# Design review: a nanobody against the Plus3 domain of C651.09c

The target was the Plus3 domain of RNA polymerase-associated protein C651.09c from Schizosaccharomyces pombe.

Target sequence: SANLYDLNAIRLGRKHVAEYMYHPIFESTVTGCFVRVKIGERDGQGVYRLCQVKGILESRKPYRVDGVLTKVSLECFHGRSKRVFDVNVLSNEPFSDHDFQRWHHQMMEDKLSMPSKNFVQRKLNDLRDMSK

Starting nanobody, numbered sequentially along the chain: QVQLVESGGGVVQPGRSLRLSCAASGFTVKYYNMGWYRQAPGKQRELVASIDSMSDITNYADSVKGRFTISRDNSKNTMYLQMNSLKPEDTAVYYCARGDIGYNSGSSEYAYWGQGTQVTVSS

Backbone model:
């Protein structure tokens, strides 16, 4: 099963997504990859979750990412919990051990299988192909 | 099909309590952001309480903090709003909503709404 280092290898940061979100193979490439998403604040500190991207959606309202107007949003899962996020809430930071352990706990609680190392290798190849 | 059905509204005296229920079908409540909104005559719909599916963090409007409690019972696929110490200002139609098509960039994107239940607080 994939470990913290495997998931960090296929993590998408806000900067990387903003750069490639109009690339012709963007959707197929990012589907299955992972993101660190800001979902709120507690005591003045950001609350983040590790989520898997399951698809791309078009937002109802355009919004700006670094001044560029877009409607791109990400359909993301944390366990069986689903939410659509805009690109601005993606973190550029790697997953921490805490991020991974919480996600792992949620996968087990929701009775979901962990991604395999082979899956991670396929996504790494996809990311490499998109960056060419 | 996604459905949300509110119940538990009614007419009560100030200081009393009510518990609203939001029975959900077509989806599992615990996997989605859920919220209670209310709308008084001539006013805009306002968020009363919400619960985040990924953190279980709850949020409340300032006007109801300490008096209202949002909760859910996953075994019954139902969300609740316990409303204590009710005031005439709480008179409104109360709606439950599911936020699976929400964008966190400062907009409220609840796509599914119940029909509403009337709460009237008067002597």
């Amino acid at each position: 099963s994939a470990n913290l280092y495997d998931l960090n290898a296929i993590r998408l940061g806000r900067k990387h997504v903003a750069e490639y979100m109009y690339h012709p193979i963007f959707e197929s490439t990012v589907t299955g990859c992972f993101v660190r998403v800001k979902i709120g604040e507690r005591d003045g500190q950001g609350v983040y979750r590790l989520c898997q991207v399951k698809g791309i959606l078009e937002s109802r309202k355009p919004y700006r990412v670094d001044g560029v107007l877009t409607k791109v949003s990400l359909e993301c899962f944390h366990g069986r919990s689903k939410r659509v996020f805009d690109v601005n809430v993606l973190s550029n930071e790697p997953f921490s051990d805490h991020d991974f352990q919480r996600w792992h706990h949620q996968m087990m609680e929701d009775k979901l299988s962990m991604p395999s190392k082979n899956f991670v290798q396929r996504k790494l190849n996809d990311l490499r192909d998109m960056s060419k | 099909q996604v459905q949300l059905v509110e119940s538990g509204g009614g007419v009560v005296q100030p200081g009393r309590s009510l518990r609203l229920s939001c029975a959900a079908s077509g989806f599992t409540v615990k996997y989605y952001n859920m919220g209670w909104y209310r709308q008084a005559p001539g006013k805009q719909r306002e968020l009363v309480a919400s619960i985040d599916s990924m953190s279980d963090i709850t949020n409340y409007a300032d006007s109801v903090k300490g008096r209202f409690t949002i909760s859910r019972d996953n075994s019954k696929n139902t969300m609740y709003l316990q409303m204590n110490s009710l005031k005439p200002e709480d008179t409104a139609v109360y709606y439950c909503a599911r936020g699976d098509i929400g964008y966190n960039s400062g907009s409220s994107e609840y796509a599914y709404w119940g029909q509403g239940t009337q709460v009237t607080v008067s002597s």

None of these binders was made or assayed, and all structures and effects on binding are predictions.

## CDR3 and the CDR1 and CDR2 contacts with target R83

The first variant carried G99R in CDR3, where the glycine had no consistent contact with the target. It ranked better and became the baseline. The arginine found no lasting partner either, but elsewhere binder Y32 settled against target K82, binder N33 traded its hydrogen bond to target R83 for packing, and binder R98 approached the like-charged K82. The benefit may have come indirectly, through the shape of the loop.

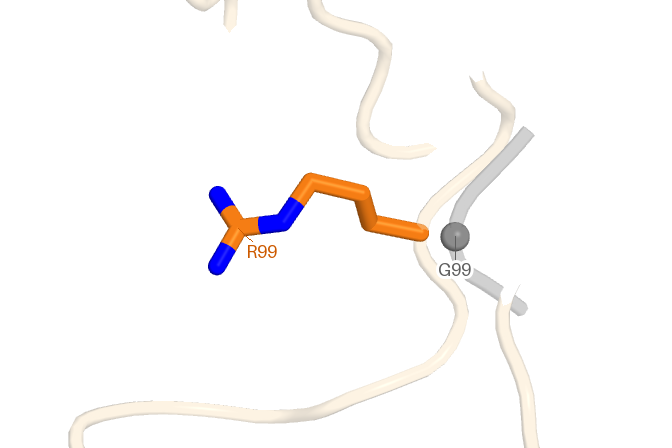
G99R, with no target residue near enough to draw; close-ups show the old side chain in gray, the new one in orange and target residues in blue. Each close-up shows one of several predicted models, with close polar atoms joined by dashes; the text counts only contacts that most of the models share.

Y103N/N104R changed two CDR3 neighbours. Y103 had rested on target K38, I39, G40 and E41, with a hydrogen bond to E41, while N104 only grazed target D86. The ranking hardly moved, and the baseline stayed. N103 hydrogen-bonded to target D86 and touched V89, and R104 formed a salt bridge with D86. These contacts may have compensated for those lost with the tyrosine.

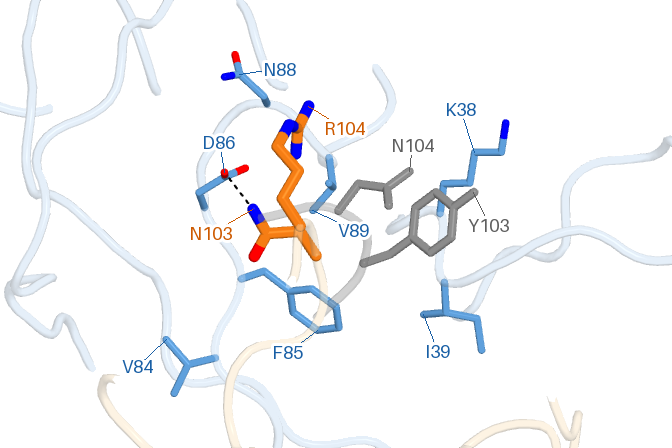
Y103N/N104R beside target K38, I39, V84, F85, D86, N88 and V89.

In S53R/E109H, the CDR2 serine had hydrogen-bonded to target R83, and the CDR3 glutamate had lain against target S59 and R60, bonding to the R60 backbone. The predicted effect was strongly negative, and the pair was dropped. The binder could not be placed reliably, so no new contacts could be read. A bulky positive residue beside target R83 was a plausible cause, although neither substitution was tried alone.

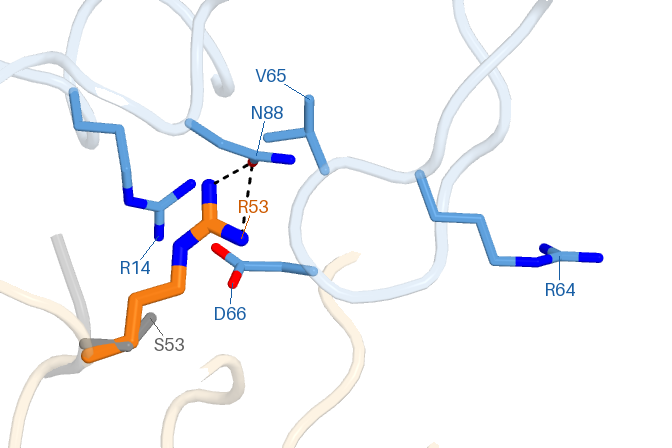
S53R, with the old binder laid onto the new pose, near target R14, R64, V65, D66 and N88.

N33Y/E109D replaced the CDR1 asparagine that leaned on target R83 and shortened the glutamate beside target S59 and R60. This variant was predicted to boost binding, and both substitutions joined G99R in the baseline. Y33 still packed against R83, while D109 kept the bond to the R60 backbone and added a salt bridge to its side chain. In CDR2, S53 gained a backbone hydrogen bond to target S81, and D56 formed a salt bridge with target R42 as binder I57 left it. The added polar contacts may have helped, but this comparison could not divide the credit.

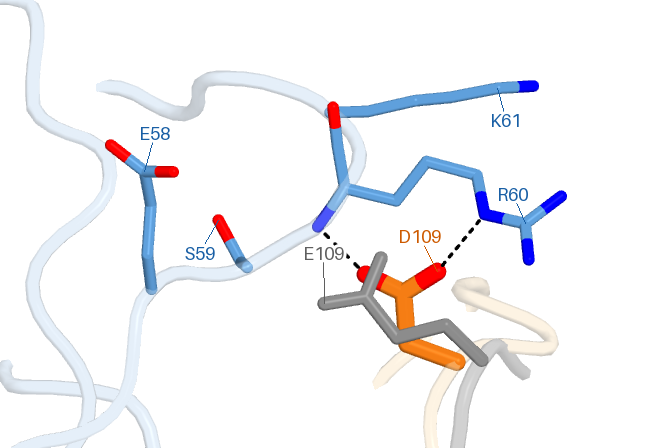
E109D with target E58, S59, R60 and K61.

## CDR3 beside target K38–E41 and R60, with CDR1 and CDR2 positions

Y103D put an aspartate in place of the tyrosine that covered target K38 to E41. It ranked far worse and was set aside. D103 touched only target D86, and binder S53 lost its hydrogen bonds to target S81 and R83. Losing the ring while bringing two acids together probably accounted for the drop. The earlier Y103N/N104R had also removed the ring, but had offered D86 compatible partners.

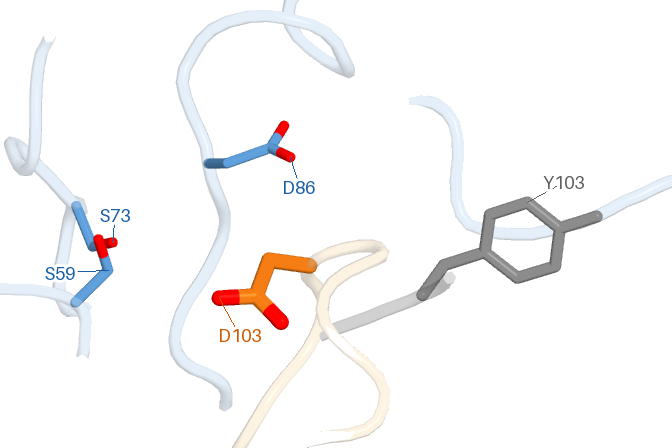
Y103D, with the old binder superimposed on the new pose, and target S59, S73 and D86.

Next, D109W replaced the aspartate that held target R60 through both backbone and side chain. The substitution was predicted to diminish binding and was not kept. The tryptophan lay against target R60 and K61 without either polar interaction, and CDR1 lost packing against target S81 and K82. This site seemed to suit a hydrogen-bonding side chain of modest size better than a large ring.

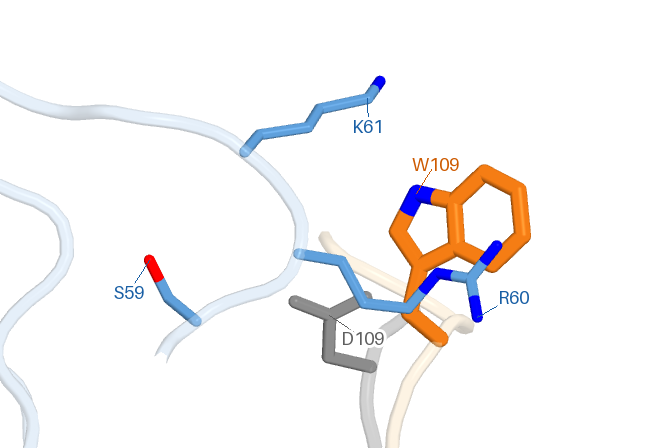
D109W against target S59, R60 and K61.

I57L/D109Q altered the CDR2 isoleucine touching target V47, together with the aspartate paired with target R60. The predicted effect was neutral, leaving the baseline in place. L57 reached target G40 and R42 as well as V47. Q109 had no salt bridge, but hydrogen-bonded to the backbone of target E58 and R60, which suggested that a negative charge was dispensable here.

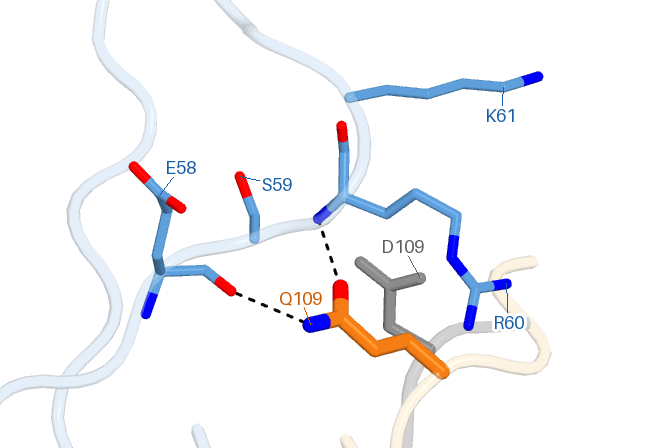
D109Q alongside target E58, S59, R60 and K61.

D109E alone returned that same R60-bound aspartate to the starting glutamate. It ranked level with the baseline, so D109 stayed. The glutamate kept the packing and the hydrogen bond to the target R60 backbone, without the salt bridge. Since reversing E109D cost nothing evident, the earlier gain from N33Y/E109D probably came mainly from position 33.

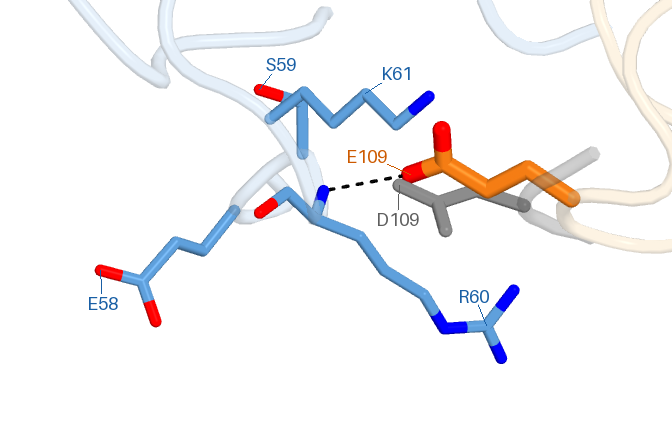
D109E next to target E58, S59, R60 and K61.

Y33A/D109E combined that reversal beside target R60 with removal of the ring resting on target R83. Predicted binding was again about unchanged, and the variant was not adopted. A33 still touched R83, E109 bonded to the backbone of target R60 and K61, and binder R99 and I101 gained backbone hydrogen bonds to R83. The ring therefore appeared unnecessary. Replacing the original asparagine may have mattered more than adding tyrosine, though the contacts did not settle this.

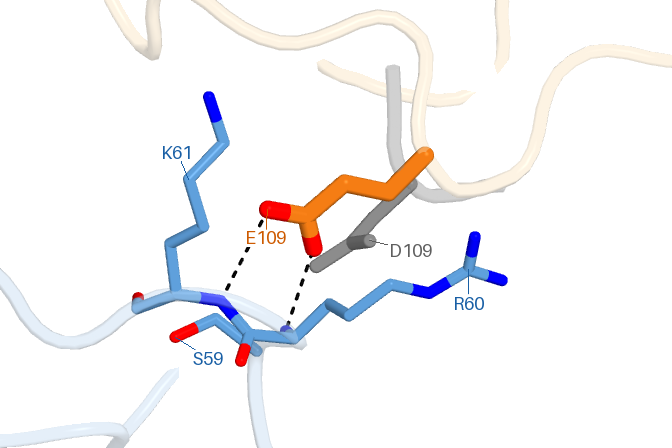
D109E with target S59, R60 and K61.

## CDR3 and CDR1 along the target strand at R83 and V84

I101F enlarged a CDR3 residue that only brushed target R83 and V84. Binding was predicted to fall sharply, and the isoleucine was retained. The model gave no dependable placement for this variant. One possibility was that a rigid ring did not fit where the loop ran close to the target strand.

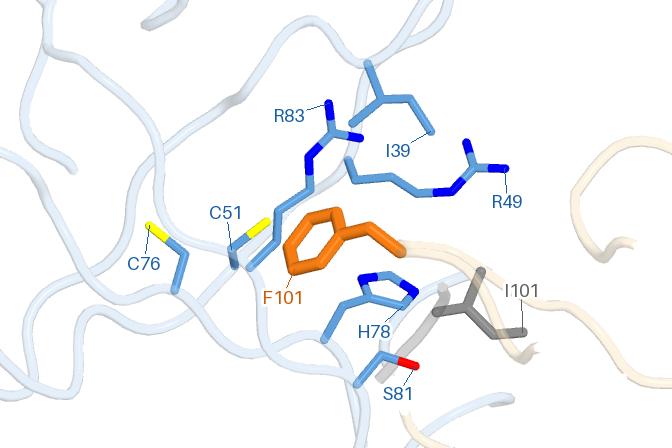
I101F, with the old binder overlaid on the new pose, among target I39, R49, C51, C76, H78, S81 and R83.

Y33Q/G102V changed the tyrosine on target R83 and a glycine whose backbone hydrogen-bonded to that of target V84. The pair ranked worse and was discarded. V102 actually added contacts, packing against target R83 and F85 and pairing with the backbones of V84 and D86. However, Q33 scarcely reached R83, binder Y32 left target K82, and binder D56 lost its salt bridge to target R42. These losses may have outweighed the gains, though either substitution could have caused them.

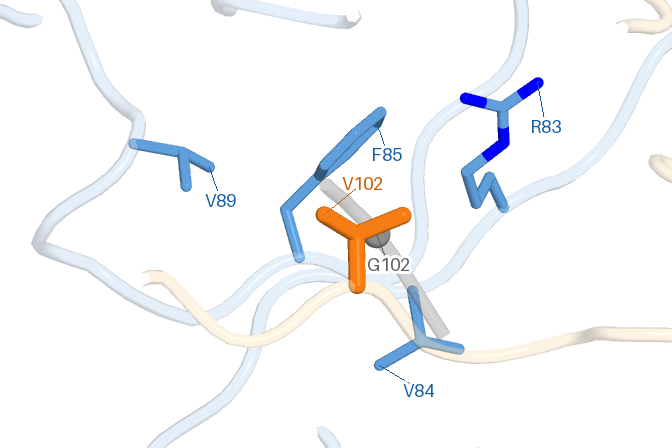
G102V beside target R83, V84, F85 and V89.

Y33D/G102I revisited the same partners of target R83 and V84. Here the predicted effect was large and negative, and the baseline held. Both new residues made only glancing contact, and position 102 no longer paired with the V84 backbone. Binder S53 and D56 also lost their polar contacts. A branched side chain may have disturbed a loop shape that glycine allowed, but position 33 had changed in both variants that replaced G102.

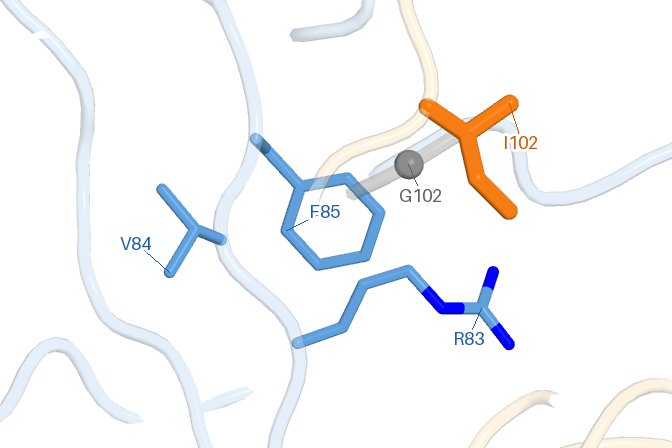
G102I near target R83, V84 and F85.

## CDR2 around target V47 and C51

I57L was then tried alone, at the isoleucine in contact with target V47. It made no appreciable difference to the ranking and was not carried forward. The leucine again extended to target G40 and R42, while binder Y110 lost contact with target L57. Either aliphatic side chain seemed adequate at this position.

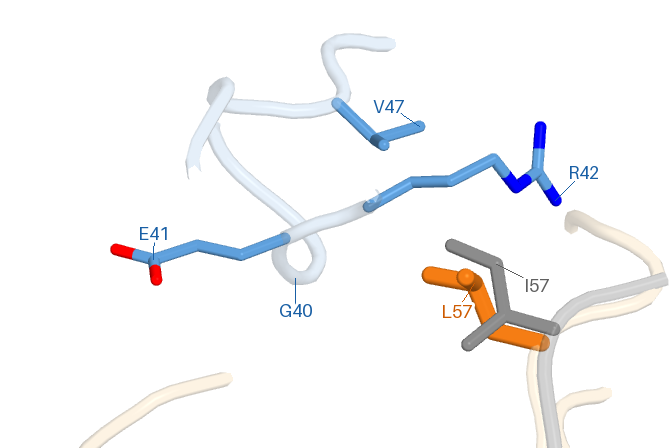
I57L with target G40, E41, R42 and V47.

M54R replaced a methionine nestled among target I39, C51, H78, S81, K82 and R83, with a backbone hydrogen bond to target R49. The variant ranked far worse and was rejected. No trustworthy pose emerged. Arginine would have put a positive charge into a partly nonpolar pocket bordered by basic residues, a likely mismatch.

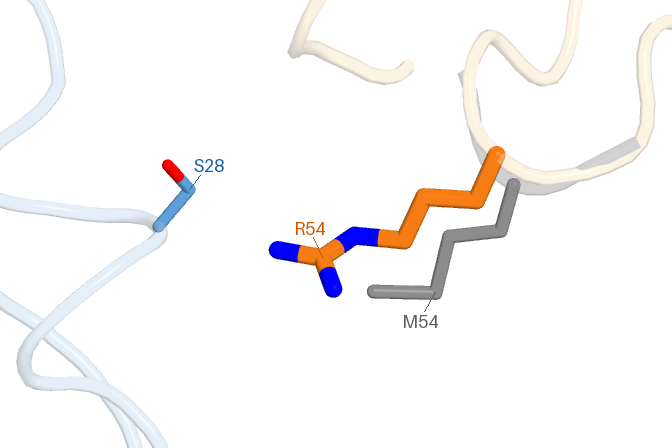
M54R, with the old binder laid over the new pose, and target S28.

## CDR3 at target R83 and R60

I101G/D109Q removed the side chain that skimmed target R83 and V84 and exchanged the aspartate salt-bridged to target R60. The predicted effect was positive, and both substitutions entered the baseline. G101 made a backbone hydrogen bond to R83, although binder S53 lost its own bond to that residue. Q109 packed against target S59 and R60 and bonded to the backbone of E58 and R60. Because D109Q had been neutral alongside I57L, itself neutral, glycine was the likelier contributor, perhaps by letting the loop approach the strand. I101G was never tried alone, however.

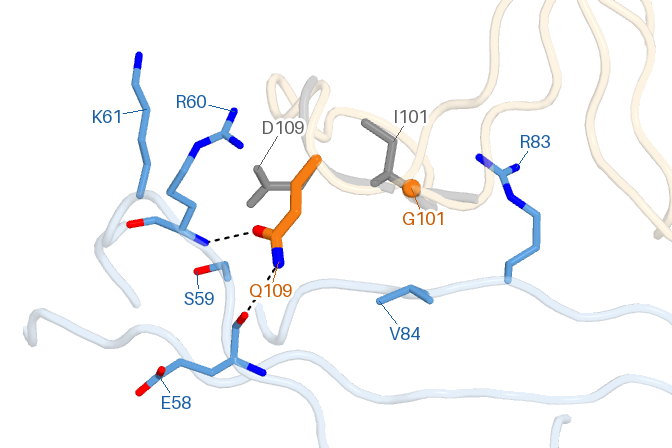
I101G/D109Q with target E58, S59, R60, K61, R83 and V84.

## The whole interface

The best design overall carried N33Y/G99R/I101G/E109Q relative to the starting nanobody. It ranked far better than the start, and its interface was modelled with confidence.

Final sequence: QVQLVESGGGVVQPGRSLRLSCAASGFTVKYYYMGWYRQAPGKQRELVASIDSMSDITNYADSVKGRFTISRDNSKNTMYLQMNSLKPEDTAVYYCARRDGGYNSGSSQYAYWGQGTQVTVSS

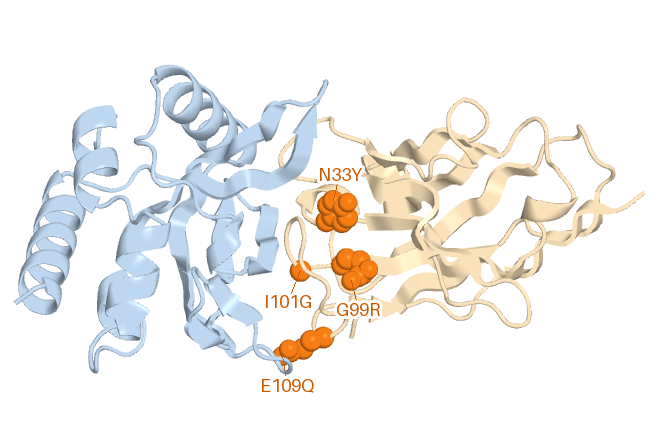
The final complex, with the target in pale blue, the binder in pale orange and side chains that differ from the start as orange spheres.

The predictions favored a binder built around the target strand from S81 to F85. Binder Y31 paired backbone to backbone with target K82, and binder D100 and G102 did so with target V84. Acidic binder residues met the basic side chains in and around this region: D52 with target R83, D100 with target K82, and D56 with target R42. Those aspartates were never varied, so their importance rested on the modelled contacts alone.

Around that core, the predictions favored an uncharged, flexible methionine at binder position 54, glycines at 101 and 102, and arginine over glycine at 99. Tyrosine at 103 suited target K38 to E41, with N103 and R104 together an equally ranked alternative facing target D86. Binder position 33 accepted tyrosine or alanine, and position 57 isoleucine or leucine. At 109, aspartate, glutamate and glutamine all served, each hydrogen-bonding to the backbone of target R60.

The substitutions to avoid, on these predictions, were arginine at 54, aspartate at 103 and large aromatic rings at 101 or 109. S53R/E109H was also disfavored, as were branched residues at 102 combined with glutamine or aspartate at 33. Extra local contacts did not by themselves improve the ranking, and the favored designs kept both the methionine in its pocket and CDR3 paired with the target strand.